The target is an HTH arsR-type domain-containing protein from Bacillales.

Target sequence: MMGAGSIIAVSRLVSLTSNRGVAYNQYMNWDNDAIFKALNDSTRRLILDELSERNEQTLYELTVRLITKHNLSITRQAIAKHISALEDAGLVKSEKKGKYRVIIFNNEPLKNLLKGWVE

Starting antibody Fv, with heavy (HC) and light (LC) chains each numbered sequentially: VH: QVQLQQSGPRLVRPSQTLSLTCAISGDSVSKSGLAWSWIRQSPSRGLEWLGRTFYRDSWFDDYAVSVKSRITVNPDTSRNQFTLQLNSVTPEDTALYYCARSEETEDFGNTSFQYWGQGTLVTVSS VL: QSALTQPASVSGSPGQSITISCTGTSSNIGFYDYVSWYQQHPDKAPKVLLYEDDKRASGVSSRFSGSKSGNTASLTISGLQAEDQADYHCSSPTEDTEDVFGGGTKLTVL

Modelled complex:
Amino acid sequence: MMGAGSIIAVSRLVSLTSNRGVAYNQYMNWDNDAIFKALNDSTRRLILDELSERNEQTLYELTVRLITKHNLSITRQAIAKHISALEDAGLVKSEKKGKYRVIIFNNEPLKNLLKGWVE
Amino acid sequence: QVQLQQSGPRLVRPSQTLSLTCAISGDSVSKSGLAWSWIRQSPSRGLEWLGRTFYRDSWFDDYAVSVKSRITVNPDTSRNQFTLQLNSVTPEDTALYYCARSEETEDFGNTSFQYWGQGTLVTVSS
Amino acid sequence: QSALTQPASVSGSPGQSITISCTGTSSNIGFYDYVSWYQQHPDKAPKVLLYEDDKRASGVSSRFSGSKSGNTASLTISGLQAEDQADYHCSSPTEDTEDVFGGGTKLTVL
Repeated sequence: MMGAGSIIAVSRLVSLTSNRGVAYNQYMNWDNDAIFKALNDSTRRLILDELSERNEQTLYELTVRLITKHNLSITRQAIAKHISALEDAGLVKSEKKGKYRVIIFNNEPLKNLLKGWVE
Repeated sequence: QVQLQQSGPRLVRPSQTLSLTCAISGDSVSKSGLAWSWIRQSPSRGLEWLGRTFYRDSWFDDYAVSVKSRITVNPDTSRNQFTLQLNSVTPEDTALYYCARSEETEDFGNTSFQYWGQGTLVTVSS
Repeated sequence: QSALTQPASVSGSPGQSITISCTGTSSNIGFYDYVSWYQQHPDKAPKVLLYEDDKRASGVSSRFSGSKSGNTASLTISGLQAEDQADYHCSSPTEDTEDVFGGGTKLTVL
């Protein structure tokens, strides 16, 4: 399993004749399929929404808010697995804040992936 | 003076449910932040954490992936105890079973198993 | 196979120091700072020696010390004594809210 900081950064564009921009996008899609797979789950999208509203939550805080505020019928182990999947895709990371680890939304991979599509 | 006292049958037939009880004195099973686990030990697999239940604003349960489809750990606040139920046992479930208490942190870590029951050797055979 | 790797056995003479390793991954030992160590004499339940990587449990001799670097934790027993002959286990929580143990290390005092 890749570490939480494994964000695929595309720093190179191979400029050739026709379709090298497409090949770059195809390479990014193939390298970034994990991002799309991680987003293809309504619970994981809700987790990112919650972290966008209130960042730097502990797993306890996030679990309680998902169960009570969003009325999810889900175990904390299932939530932890969703967090792990988001970490593997680089969309969240965990850091220590004082004594405890907190979960942080990392939107940089999405910005890089969607560059040119939504600007 | 926290003490954990185990009870339950020592022989269980294959395909049946293994049930064990851990009675708590000197603490409350519903005390916030304390977690109550079952751990087993066999020569082939060593110590193996099976699952836990704990209370913090609500009840939570965690189970090892290896037994998740067959296990339930239940608190009983009226008797101040917690139980293990392991369904559909096979001879590979033969082991020395312990209950144990730990503390759950706000980041859902486990600080240590500082109190253990005396152990119950359960044999699964026909 | 255990999720955490320990040597199957170690040995030492009275008065020597020994070190037992416990190697995991970034999903357990490398994720949290909650490695624990347990001593187990024959026919007895495990007894916690260390928790939170390097903190001694109440009543545990200062001859027992812990450390961690990356994904590997270590238990060091200095001034080895005959009563230290026992099995030693490491444990860690995982990011998936499980707990995992090492396979155990049998310490023989010669």

All structures and binding outcomes here are computed predictions, not measurements.

## HC R52D

What is HC R52D likely to do to binding?

Prediction: Likely diminish it. In CDR-H2, Arg52 lies near target Arg76, so reversing its charge looks attractive. The variant cannot be placed reliably on the target, however, leaving the loss unexplained.

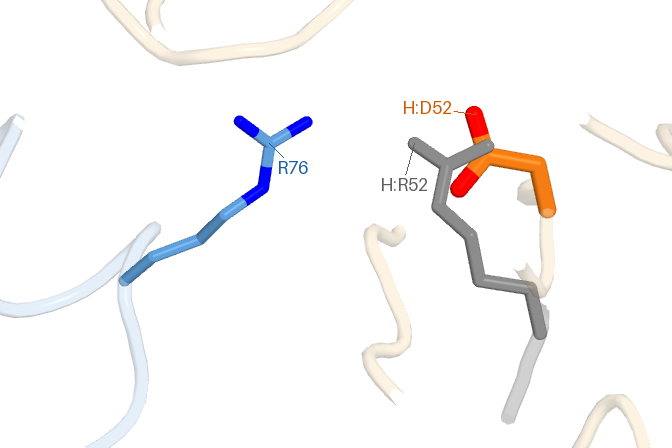
HC R52D beside target Arg76, with the old side chain gray, the new one orange and target residues blue. The close-ups each come from a single predicted structure, whose polar contacts are dashed; some don't hold up in repeat predictions, and the text doesn't count them.

## HC D107Q/LC E98N

Is HC D107Q/LC E98N a favourable change?

Prediction: No, unfavourable. In the running best, HC Asp107 rests against target Tyr100 and hydrogen-bonds to the backbone of target Arg101, while LC Glu98 grazes target Gln77. The variant's pose is uncertain, and this comparison cannot separate the mutations.

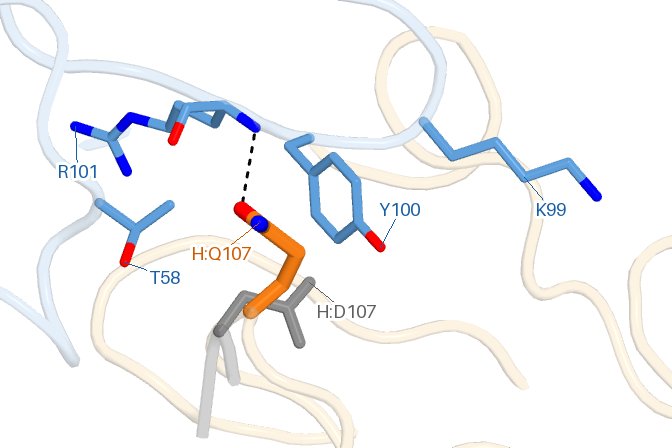
HC D107Q with target Thr58, Lys99, Tyr100 and Arg101.

## LC E98N

How does LC E98N alone affect recognition of the target?

Prediction: Recognition suffers. This CDR-L3 mutation is harmful even without HC D107Q. Glu98's marginal contact with target Gln77 does not explain why, and no dependable pose emerges.

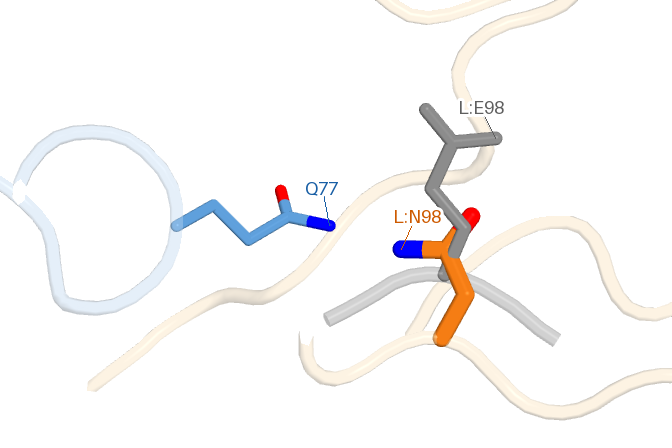
LC E98N beside target Gln77.

## LC E95R

What is LC E95R likely to do to binding?

Prediction: Likely enhance it, making this the running best. In CDR-L3, Glu95 sits near the similarly charged target Glu87. Arginine instead forms salt bridges with target Glu87 and Asp88, and packs against target Ser84 while hydrogen-bonding to its backbone. Turning repulsion into attraction probably explains the gain.

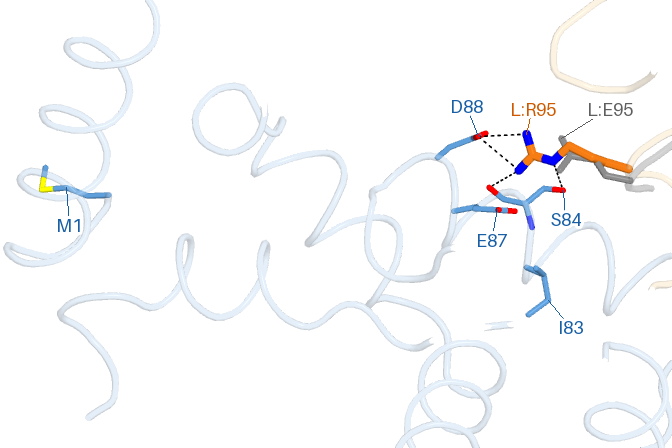
LC E95R with target Ser84, Glu87 and Asp88.

## HC E104Q/E106R

Would HC E104Q/E106R favour binding?

Prediction: No, it is strongly unfavourable. In CDR-H3, Glu104 forms a salt bridge with target Arg76, and Glu106 lies against target Thr58, Tyr60 and Tyr100, making backbone hydrogen bonds. The variant has no trustworthy pose. Removing both acids near target Arg76 may unsettle the loop, but neither mutation can be blamed individually.

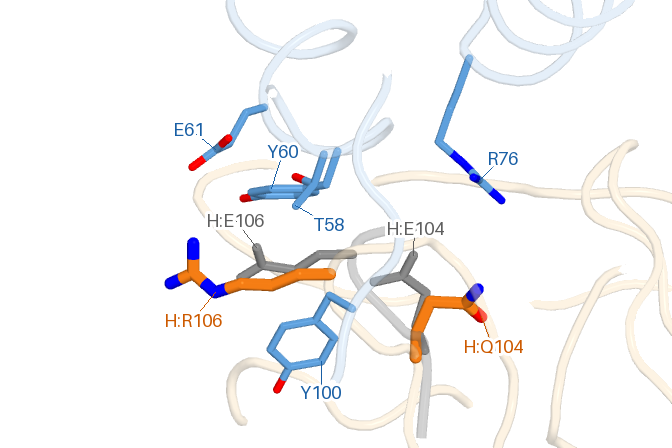
HC E104Q/E106R with target Thr58, Tyr60, Glu61, Arg76 and Tyr100.

## LC T97L

What does LC T97L mean for recognition?

Prediction: Recognition improves, and the mutation joins the running best. In CDR-L3, Thr97 hydrogen-bonds to target Gln77. Leucine gives up that bond but nestles against target Leu59, Arg76, Gln77 and Ala80. Broader nonpolar contact seems to outweigh losses elsewhere, including HC Glu104's salt bridge.

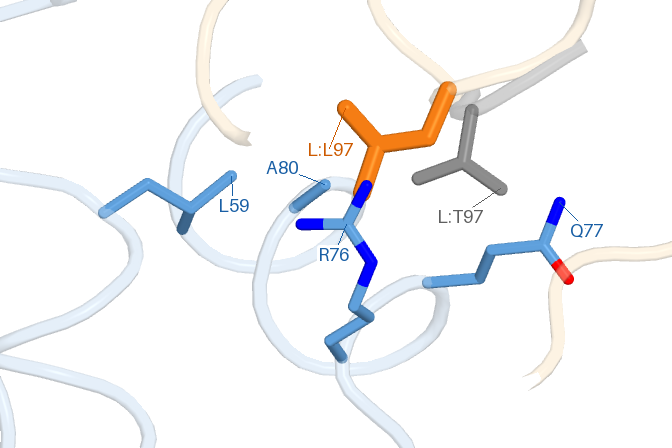
LC T97L with target Leu59, Arg76, Gln77 and Ala80.

## HC D107Y

What is HC D107Y likely to do to binding?

Prediction: Likely nothing, so the running best stands. In CDR-H3, Asp107 hydrogen-bonds to the target backbone at Leu59, Tyr60 and Arg101, whereas tyrosine only brushes target Lys99. The contacts do not explain why losing those bonds costs so little.

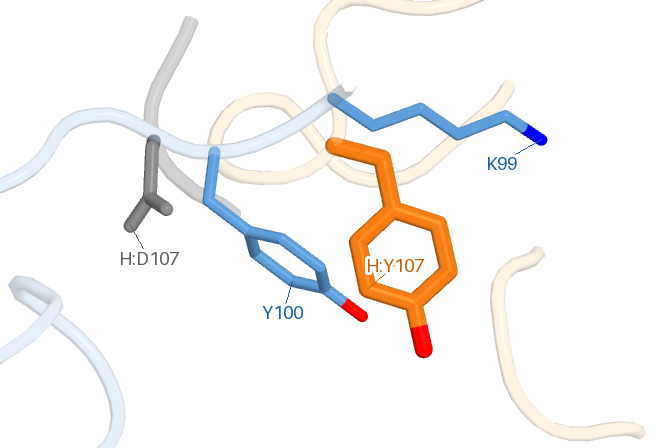
HC D107Y near target Lys99 and Tyr100, with the old binder overlaid on the new pose.

## LC D96E

Is LC D96E a favourable change?

Prediction: Neutral, and it is not kept. Both acids make a backbone hydrogen bond from CDR-L3 to target Gln77, but the longer glutamate loses the packing and salt bridge with target Lys81. That bridge appears dispensable.

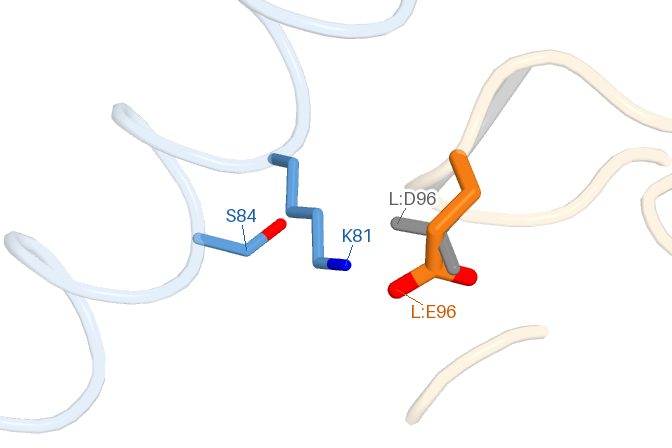
LC D96E with target Lys81 and Ser84.

## LC R95H

How does recognition respond to LC R95H?

Prediction: Recognition suffers. Histidine contacts target Arg101 but gives up arginine's hydrogen bonds to target Ser84 and salt bridges to Glu87 and Asp88. Shorter and mostly uncharged, it is probably a poorer partner for this acidic patch.

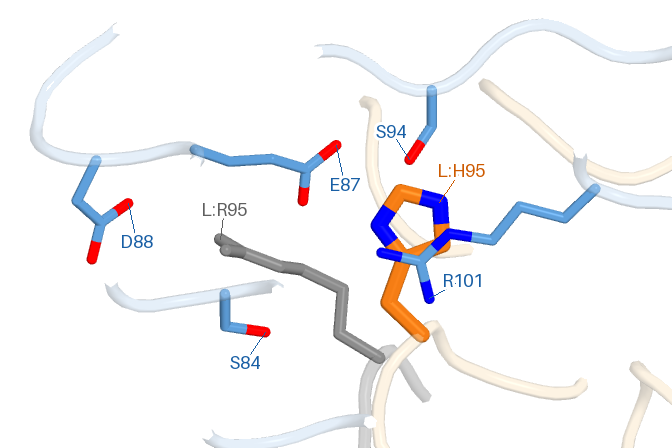
LC R95H with target Ser84, Glu87, Asp88, Ser94 and Arg101.

## HC E103D/LC E52Q

What might HC E103D/LC E52Q do to binding?

Prediction: Likely nothing, and neither mutation is retained. These CDR-H3 and CDR-L2 positions make no lasting contact with the target before or after, which fits the unchanged outcome.

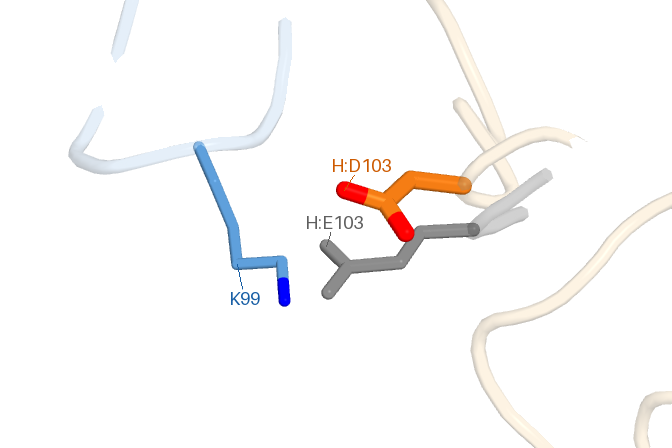
HC E103D with target Lys99.

## LC Y34M

Would LC Y34M favour binding?

Prediction: It neither helps nor harms, so tyrosine stays. In CDR-L1, Tyr34 skims target Lys96, Gly98 and Lys99. Methionine settles against Lys96, but hydrogen bonds shift elsewhere and no net advantage appears.

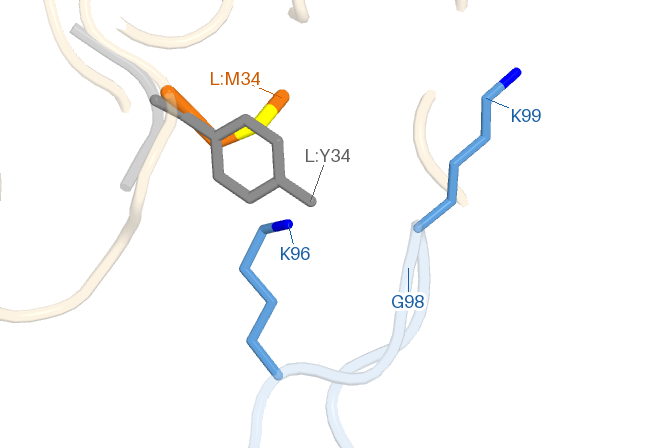
LC Y34M with target Lys96, Gly98 and Lys99.

## HC R56P

How does HC R56P affect recognition?

Prediction: Recognition suffers. In CDR-H2, Arg56 packs against target Tyr60 and hydrogen-bonds to it through its own backbone. Proline keeps only the packing, and HC Phe60 loses its packing with target Arg76. Proline's rigid ring and missing amide hydrogen may be responsible.

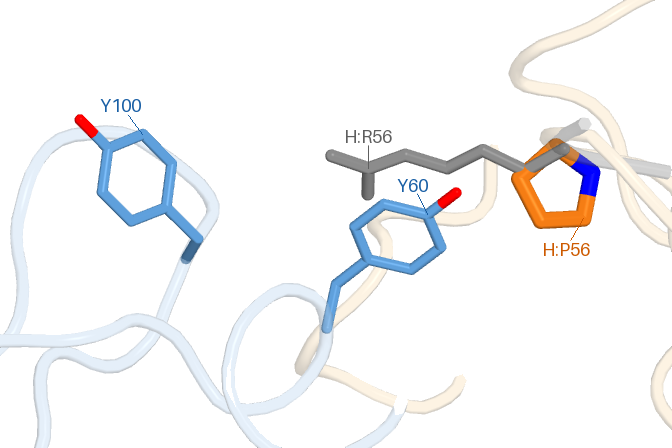
HC R56P with target Tyr60 and Tyr100.

## HC S58L/LC F31W

Is HC S58L/LC F31W a favourable change?

Prediction: Yes, strongly favourable, and both mutations enter the running best. In CDR-H2, Ser58 has no stable contact, whereas leucine reaches target Ile67 and Thr68. In CDR-L1, Phe31 lies against target Arg101; tryptophan keeps that contact, adds a backbone hydrogen bond to it and extends over target Glu87 and Ser94. HC Glu104 also regains its salt bridge. The larger side chains plausibly bury more surface, though their separate contributions are unknown.

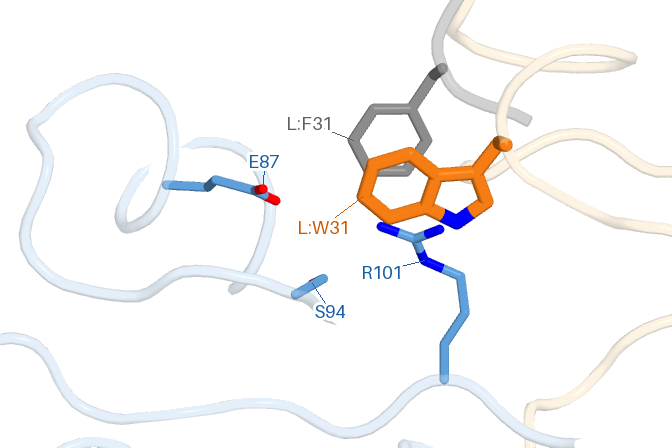
LC F31W with target Glu87, Ser94 and Arg101.

## HC L58F

What is HC L58F likely to do to binding?

Prediction: Likely nothing, so leucine remains. Phenylalanine keeps the contacts with target Ile67 and Thr68 and adds Val64, while HC Glu106 comes near the similarly charged target Glu61. This helical patch seems to accept either hydrophobic residue.

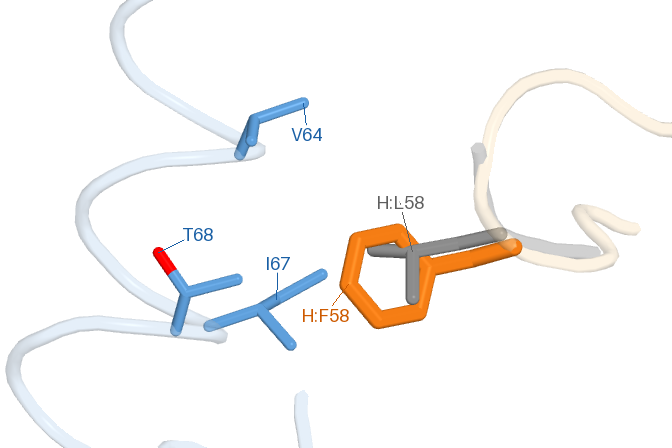
HC L58F with target Val64, Ile67 and Thr68.

## LC D96P

What does LC D96P mean for recognition?

Prediction: Recognition suffers. Proline preserves the backbone hydrogen bond to target Gln77 and touches target Lys81. However, HC Lys68 now lies near that positive charge, and LC Arg95 loses its packing with target Ser84. Since glutamate is tolerated here, lost negative charge or a stiffer loop may be the cause.

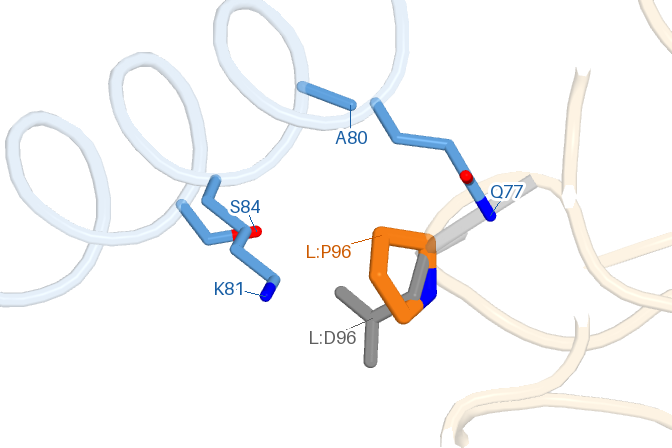
LC D96P with target Gln77, Ala80, Lys81 and Ser84.

## The overall best

The best design carries HC S58L and LC F31W/E95R/T97L, and is predicted to bind far better than the start, with a confidently modelled interface.

Final sequence: VH: QVQLQQSGPRLVRPSQTLSLTCAISGDSVSKSGLAWSWIRQSPSRGLEWLGRTFYRDLWFDDYAVSVKSRITVNPDTSRNQFTLQLNSVTPEDTALYYCARSEETEDFGNTSFQYWGQGTLVTVSS VL: QSALTQPASVSGSPGQSITISCTGTSSNIGWYDYVSWYQQHPDKAPKVLLYEDDKRASGVSSRFSGSKSGNTASLTISGLQAEDQADYHCSSPTRDLEDVFGGGTKLTVL

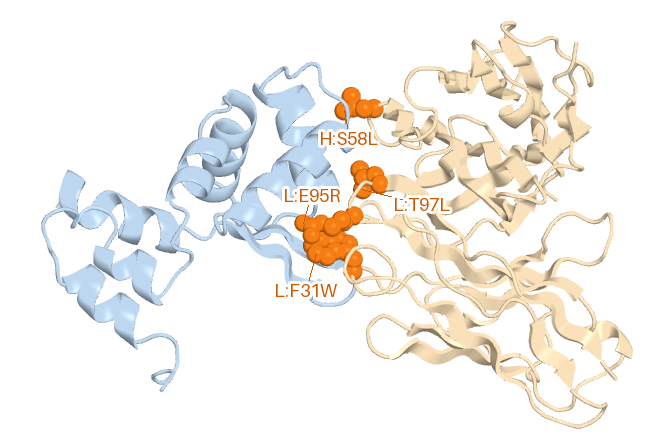
The whole final complex, with the target pale blue, the binder pale orange and side chains that differ from the start as orange spheres.

## What does this target want from a binder?

The predictions favour a long, positive side chain at LC 95, facing target Glu87, and leucine at LC 97, against target Leu59 and Ala80. They also favour, as a pair, tryptophan at LC 31 over target Arg101 and a hydrophobic residue at HC 58 beside target Ile67.

The modelled interface also surrounds target Arg76 with aromatic HC Phe54, Phe60 and Phe108 and acidic HC Asp62 and Glu104, while HC Arg56, Asp57 and Glu106 engage target Tyr60.

The predictions discourage proline at HC 56 or LC 96, histidine at LC 95, and the combination HC E104Q/E106R. They also favour keeping HC Arg52 over aspartate and LC Glu98 over asparagine, so an awkward or faint contact does not always mark a residue as safe to replace.